# Designing a minibinder against chorismate mutase

The target is chorismate mutase from Paracoccaceae.

Target sequence: MRTNEIHDMTTLRSQIDALDEQLIALLAQRSRLIDRAAEIKARENLPARIESRVEEVAMLARSRAREAGLDPDLAEALWRRMMEHFIAQEESQLGRP

Starting binder: SYSPEEQFQRALEMNTEDELRRFINRSIRILQRYRRELRRAERRGGRGGERRARELRYQIREMKKYLKLAIEQYMRARRRNQ

Co-folded model of the target and the binder:
Amino acid sequence: MRTNEIHDMTTLRSQIDALDEQLIALLAQRSRLIDRAAEIKARENLPARIESRVEEVAMLARSRAREAGLDPDLAEALWRRMMEHFIAQEESQLGRP
Amino acid sequence: SYSPEEQFQRALEMNTEDELRRFINRSIRILQRYRRELRRAERRGGRGGERRARELRYQIREMKKYLKLAIEQYMRARRRNQ
Repeated sequence: MRTNEIHDMTTLRSQIDALDEQLIALLAQRSRLIDRAAEIKARENLPARIESRVEEVAMLARSRAREAGLDPDLAEALWRRMMEHFIAQEESQLGRP
Repeated sequence: SYSPEEQFQRALEMNTEDELRRFINRSIRILQRYRRELRRAERRGGRGGERRARELRYQIREMKKYLKLAIEQYMRARRRNQ
């Protein structure tokens, strides 16, 4: 749907709300994959934080944002914030012994 | 369908010279910090020092691999903009 066809705030908010629902569902799916990654890292004696992967993911986020028409700076900030969240979670899991 | 290295290379190609320079500078700062930490862990020794040193060597090796690709792309982008 084209944004220039939206004529009132009620319709606009409804569309944003629907997109936010989809975004949350995708983030939940991503979170389950990160849980699996933590299990694999424990098995392979890899650290929760792998600096080269953090930088790679940040650059991938920028590239994908640019291609989709989203501000690359915003995408990088969002993905770095998410990575810090899940790395902290993984560190608590891997640090238990 | 693309290998992790191929995906990263494609992402690098879609970035500007300025963006690549910022990534490179950030990665160099991380690498320099880890090299200092590695020297400290090696001087400390013992089980804890050796475990930390092994992790730092892994981190440095992986960062150098991807930094090489970023520098190569930066040089290509720079020639194109000159």

All structures and binding changes described here are computational predictions, not experimental observations.

## 1. Phe8 to Asn, Arg33 to Lys, Glu62 to Tyr

In the binder's first helix, Phe8 rests against target Glu56 and Met59, while binder Arg33 and Glu62 only graze target Glu51 and Ser52, respectively. After these mutations, the predicted affinity is far lower, and no reliable complex emerges. Trading a phenyl ring for a small amide may remove useful packing, but the three effects cannot be separated.

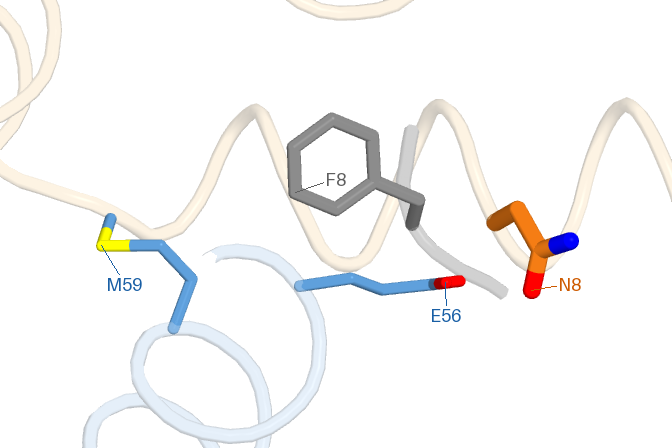
Phe8 to Asn, overlaid on the parent's pose near target Glu56 and Met59, with the old side chain gray, the new one orange and target residues blue. In every panel, a dashed line is a polar contact in that particular model; some don't hold up in repeat predictions, and the text doesn't count them.

## 2. Arg26 to Thr

Arg26, in the binder's second helix, forms a salt bridge with target Glu55 but also lies against the positively charged target Arg80. The Thr variant is predicted to be better able to bind and becomes the parent sequence.

Thr26 still packs against Glu55, and relief of charge repulsion may outweigh the lost salt bridge. Nearby contacts also shift: binder Thr16 meets target Arg66, and binder Glu19 leaves target Arg62 for Ser63.

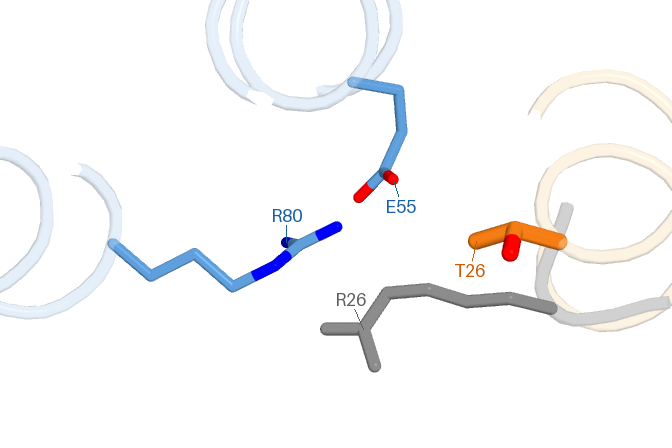
Arg26 to Thr, with target Glu55 and Arg80.

## 3. Phe8 to Leu, Phe23 to Leu, Gln59 to Tyr

Binder Phe8 touches target Glu56, and binder Phe23 lies against target Glu55 and Met59. Gln59, in the binder's third helix, hydrogen-bonds to the backbone of target Arg49 and Glu51. The model reports severely impaired binding, with no dependable placement. Two rings and an amide disappear together, so no single mutation can be blamed.

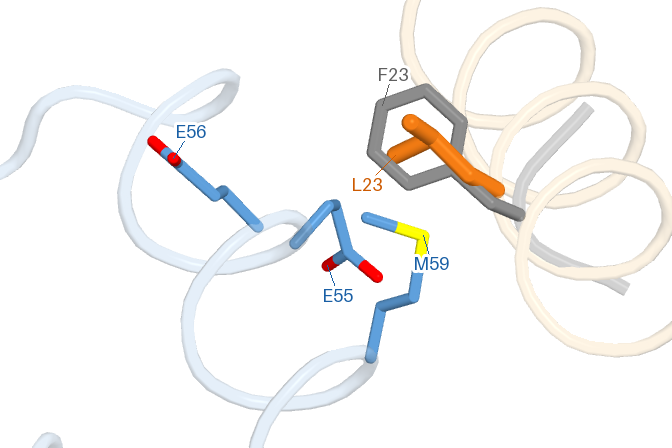
Phe23 to Leu, overlaid on the parent's pose, with target Glu55, Glu56 and Met59.

## 4. Gln59 to Gly

This candidate changes only the binder residue that bonds to the backbone of target Arg49 and Glu51. Its computed affinity is much lower, and its position on the target is uncertain. Glycine has no side chain to make those hydrogen bonds, and it may also loosen the helix.

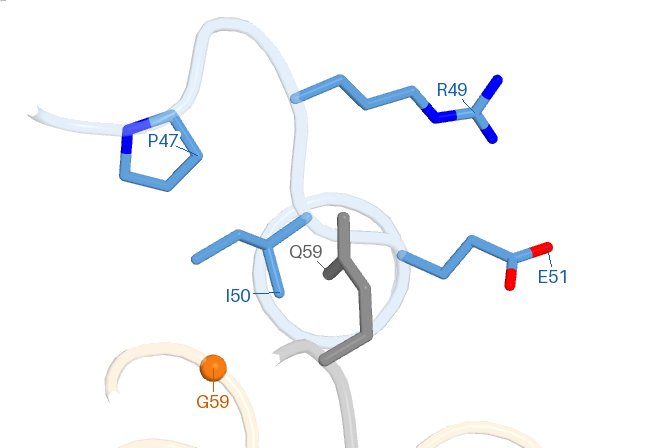
Gln59 to Gly, with target Pro47, Arg49, Ile50 and Glu51.

## 5. Glu19 to Gln, Ile30 to Leu, Glu62 to Ile

Binder Glu19 touches target Ser63 and pairs with Arg66. Binder Ile30 contacts target Glu55, and binder Glu62 brushes target Ser52. The variant is expected to be far less able to bind, and the model cannot settle on a complex. Neutralizing Glu19 rules out its salt bridge, though the other mutations may matter as much.

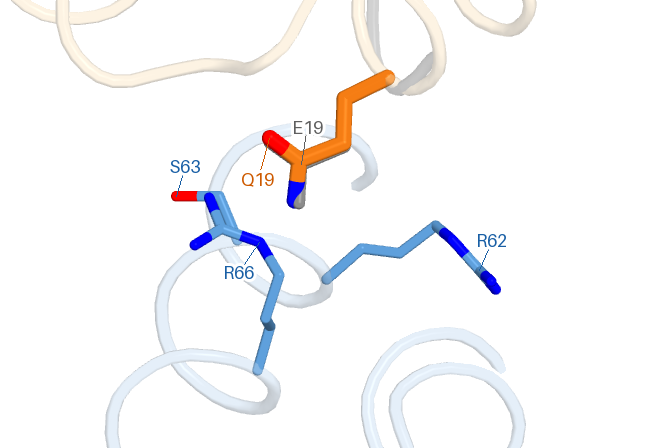
Glu19 to Gln, overlaid on the parent's pose, with target Arg62, Ser63 and Arg66.

## 6. Ile30 to Val, Glu55 to Asp, Tyr58 to Trp

Binder Ile30 meets target Glu55, while the binder's own Glu55 lightly touches target Pro47. Binder Tyr58 lies against the target loop residues Leu46, Pro47 and Ile50. The prediction is sharply impaired binding, without a trustworthy pose. Shortening two side chains while enlarging a third may spoil the fit.

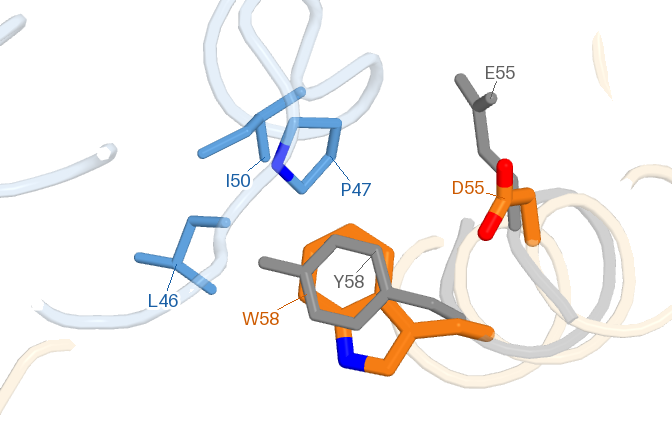
Tyr58 to Trp and Glu55 to Asp, with target Leu46, Pro47 and Ile50.

## 7. Arg22 to Val

Binder Arg22 packs against target Arg62, despite their shared charge, and forms a salt bridge with target Glu76. With valine, the modelled affinity falls steeply and no convincing complex forms. The long, charged side chain seems worth more than any repulsion it brings, and β-branched valine is also less suited to a helix.

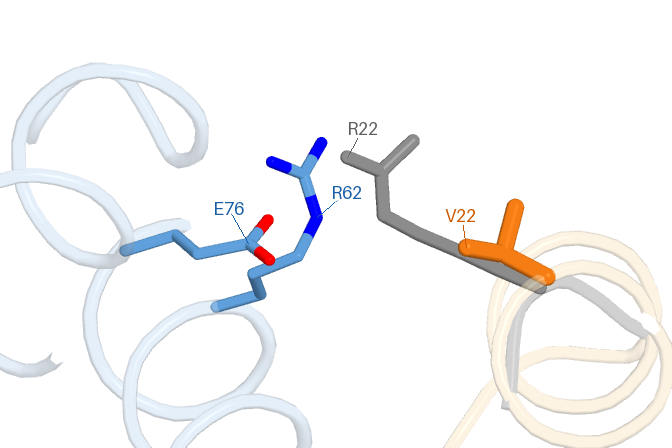
Arg22 to Val, with target Arg62 and Glu76.

## 8. Tyr58 to Ala

Here the binder ring covering target Leu46, Pro47 and Ile50 is cut back to a methyl group. The candidate is predicted to be much less able to bind, and its placement is unreliable. Alanine is probably too small to cover this nonpolar patch.

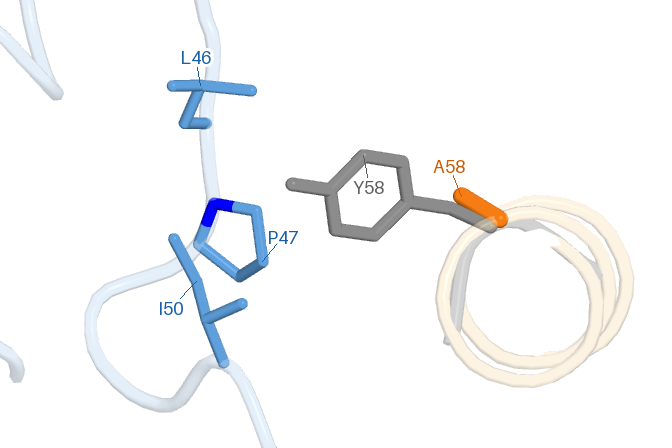
Tyr58 to Ala, overlaid on the parent's pose, with target Leu46, Pro47 and Ile50.

## 9. Phe23 to Leu

Binder Phe23, which contacts target Glu55 and Met59, now changes alone. The model indicates greatly impaired binding and finds no secure pose. Leucine is also hydrophobic, so ring size and shape appear to count, consistent with the favorable way aromatic rings pack against methionine.

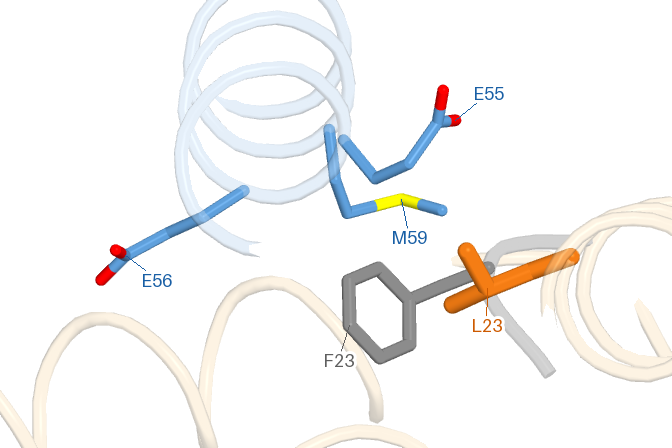
Phe23 to Leu, with target Glu55, Glu56 and Met59.

## 10. Ala11 to Lys, Glu19 to Gln, Arg22 to Trp

Binder Ala11 sits against target Leu60, while binder Glu19 and Arg22 form salt bridges with target Arg66 and Glu76, respectively. After these mutations, the expected affinity is far lower, with no well-defined complex. Both ion pairs become impossible and a charge is placed beside a leucine, any of which could contribute.

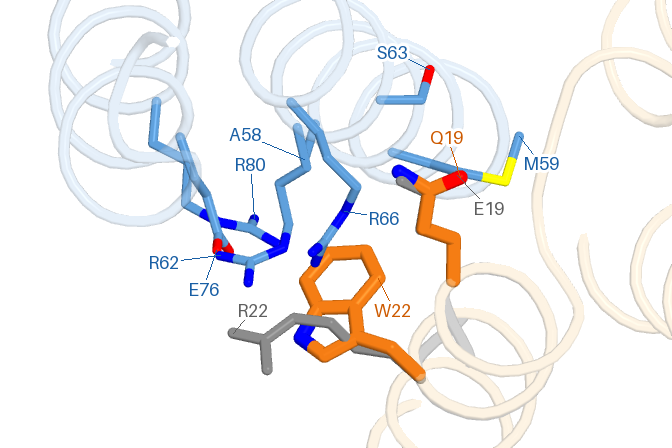
Arg22 to Trp and Glu19 to Gln, with target residues including Arg62, Arg66 and Glu76.

## 11. Phe23 to Tyr, Thr26 to Arg, Gln59 to Asn

Binder Phe23 and Thr26 both touch target Glu55, with Phe23 also reaching target Met59. Binder Gln59 bonds to the backbone of target Arg49 and Glu51. This variant is predicted to bind better, and all three mutations pass into the parent sequence.

Tyr23 keeps the ring contacts, and the shorter Asn59 keeps the backbone hydrogen bonds. Arg26 regains both its salt bridge to target Glu55 and its closeness to target Arg80, while binder Glu55 packs more fully against target Pro47. The gain cannot be assigned to one mutation, and arginine's return shows that threonine is not required at position 26.

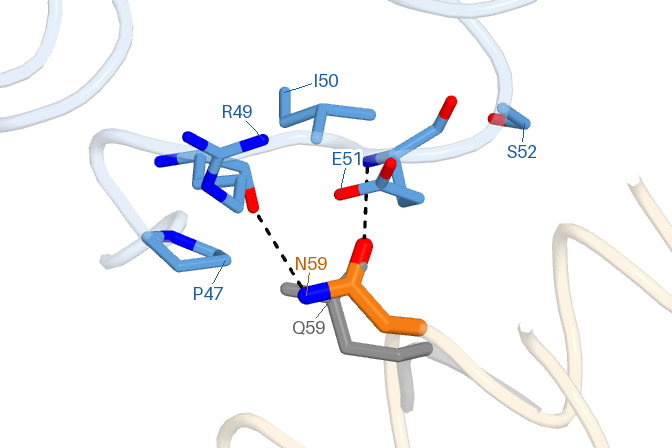
Gln59 to Asn, with target Pro47, Arg49, Ile50, Glu51 and Ser52.

## 12. Tyr66 to Phe

Tyr66, in the binder's third helix, packs against target Ser52. The model predicts impaired binding for the Phe variant. The ring still touches Ser52, and binder Arg51 even moves away from the like-charged target Arg96, so the contacts do not explain the decline. The hydroxyl may simply suit these polar surroundings.

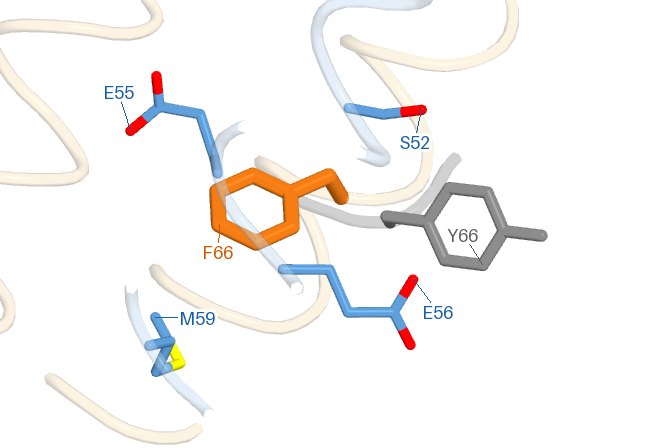
Tyr66 to Phe, with target Ser52, Glu55, Glu56 and Met59.

## 13. Arg22 to Glu

This mutation reverses the charge of the binder residue that contacts target Arg62 and Glu76. The computed affinity is lower.

Glu22 makes no lasting contact with the target, even with Arg62. Binder Met14 gains a contact with target Ser63, but binder Arg26 and Ile30 lose their packing against target Glu55, and binder Met63 leaves target Ser52. As with valine, losing the Glu76 salt bridge is a plausible cause.

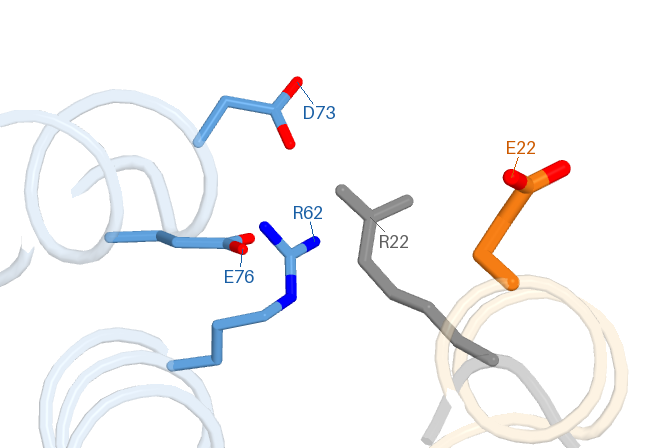
Arg22 to Glu, with target Arg62, Asp73 and Glu76.

## 14. Ala11 to Leu, Arg26 to His, Glu62 to Arg

Binder Ala11 touches target Leu60, binder Arg26 pairs with target Glu55 beside Arg80, and binder Glu62 skims target Ser52. The variant is expected to be less able to bind.

Leu11 adds a contact with target Met59, and binder Arg62 reaches target Ile50 and hydrogen-bonds to Ser52. His26 replaces the salt bridge with a hydrogen bond, and binder Arg22 stops packing against target Arg62. The new contacts evidently do not offset the costs, whose source remains unclear.

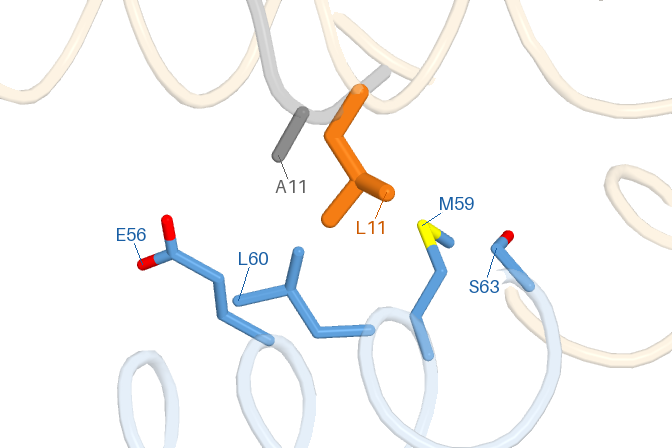
Ala11 to Leu, with target Glu56, Met59, Leu60 and Ser63.

## 15. Ala70 to Leu

Ala70, in the binder's third helix, has no steady contact with the target. The model predicts improved binding with leucine, and this candidate becomes the parent sequence.

Leu70 itself only grazes target Met59. However, binder Tyr66 now also packs against target Glu55 and Glu56, and binder Gln7 hydrogen-bonds to target Arg64. Binder Arg22 moves away from target Arg62, and binder Asn15 eases off target Met59. The larger side chain probably acts indirectly, by adjusting how its neighbors sit.

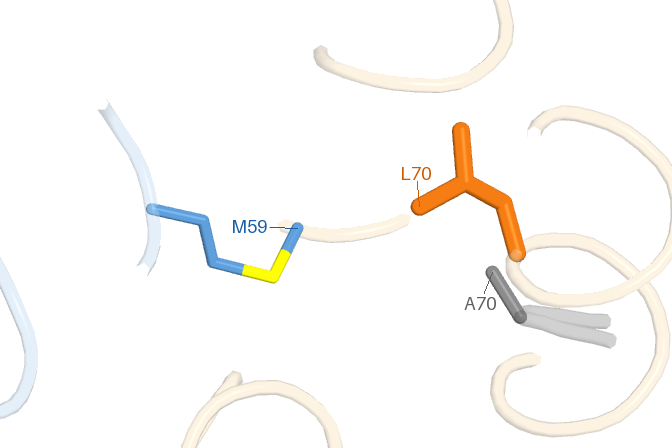
Ala70 to Leu, with target Met59.

## 16. Asn15 to Leu

Asn15, in the loop after the binder's first helix, lightly touches target Met59 and Arg66. After the mutation, the predicted affinity is lower.

Leu15 packs against Met59, binder Tyr23 gains a hydrogen bond to target Glu76, and binder Arg26 packs against target Arg80. These gains do not account for the result. Asparagine may support a loop conformation that leucine adopts less readily.

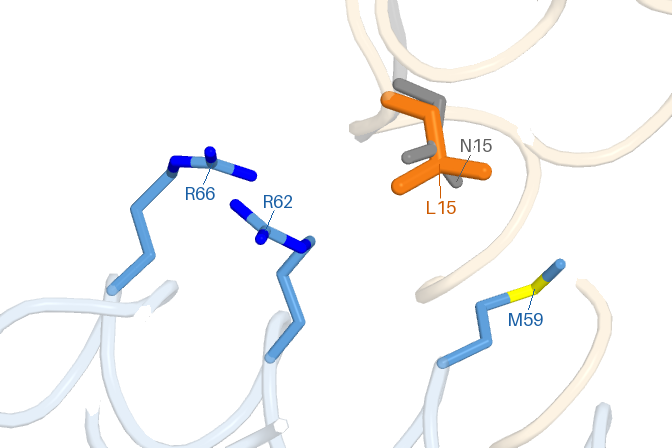
Asn15 to Leu, with target Met59, Arg62 and Arg66.

## What this target wants from a binder

The best design is candidate 15, which differs from the start by Phe23 to Tyr, Gln59 to Asn and Ala70 to Leu. It is predicted to bind far better than the starting binder, through a confidently modelled interface.

Final binder: SYSPEEQFQRALEMNTEDELRRYINRSIRILQRYRRELRRAERRGGRGGERRARELRYNIREMKKYLKLLIEQYMRARRRNQ

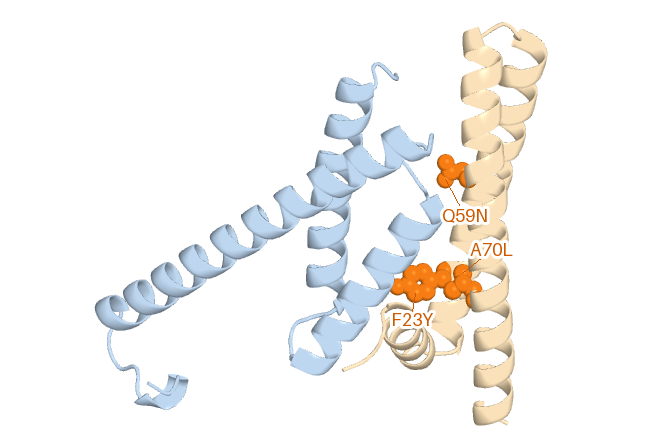
The final complex, with the target pale blue, the binder pale orange and the side chains that differ from the start as orange spheres.

The predictions favor aromatic and nonpolar cover for target Met59, supplied by binder Phe8, Leu12, Tyr23 and Tyr66, with Leu70 at the edge. Position 23 appears to need a ring, and position 66 does better with tyrosine than phenylalanine. At the target loop, the favored arrangement is binder Tyr58 across Leu46, Pro47 and Ile50, with an amide at binder position 59 bonding to the backbone of Arg49 and Glu51.

Complementary charges surround this packing: binder Arg10, Glu19 and Arg26 pair with target Glu67, Arg66 and Glu55, respectively, although position 26 also accepts threonine. Arginine is preferred to every alternative tried at binder position 22, even though it has no steady target contact in the final model.

The predictions argue against trimming the rings at binder positions 23 and 58, removing the amide at 59, or putting leucine in the loop at 15. Additional contacts alone are no assurance of better predicted binding.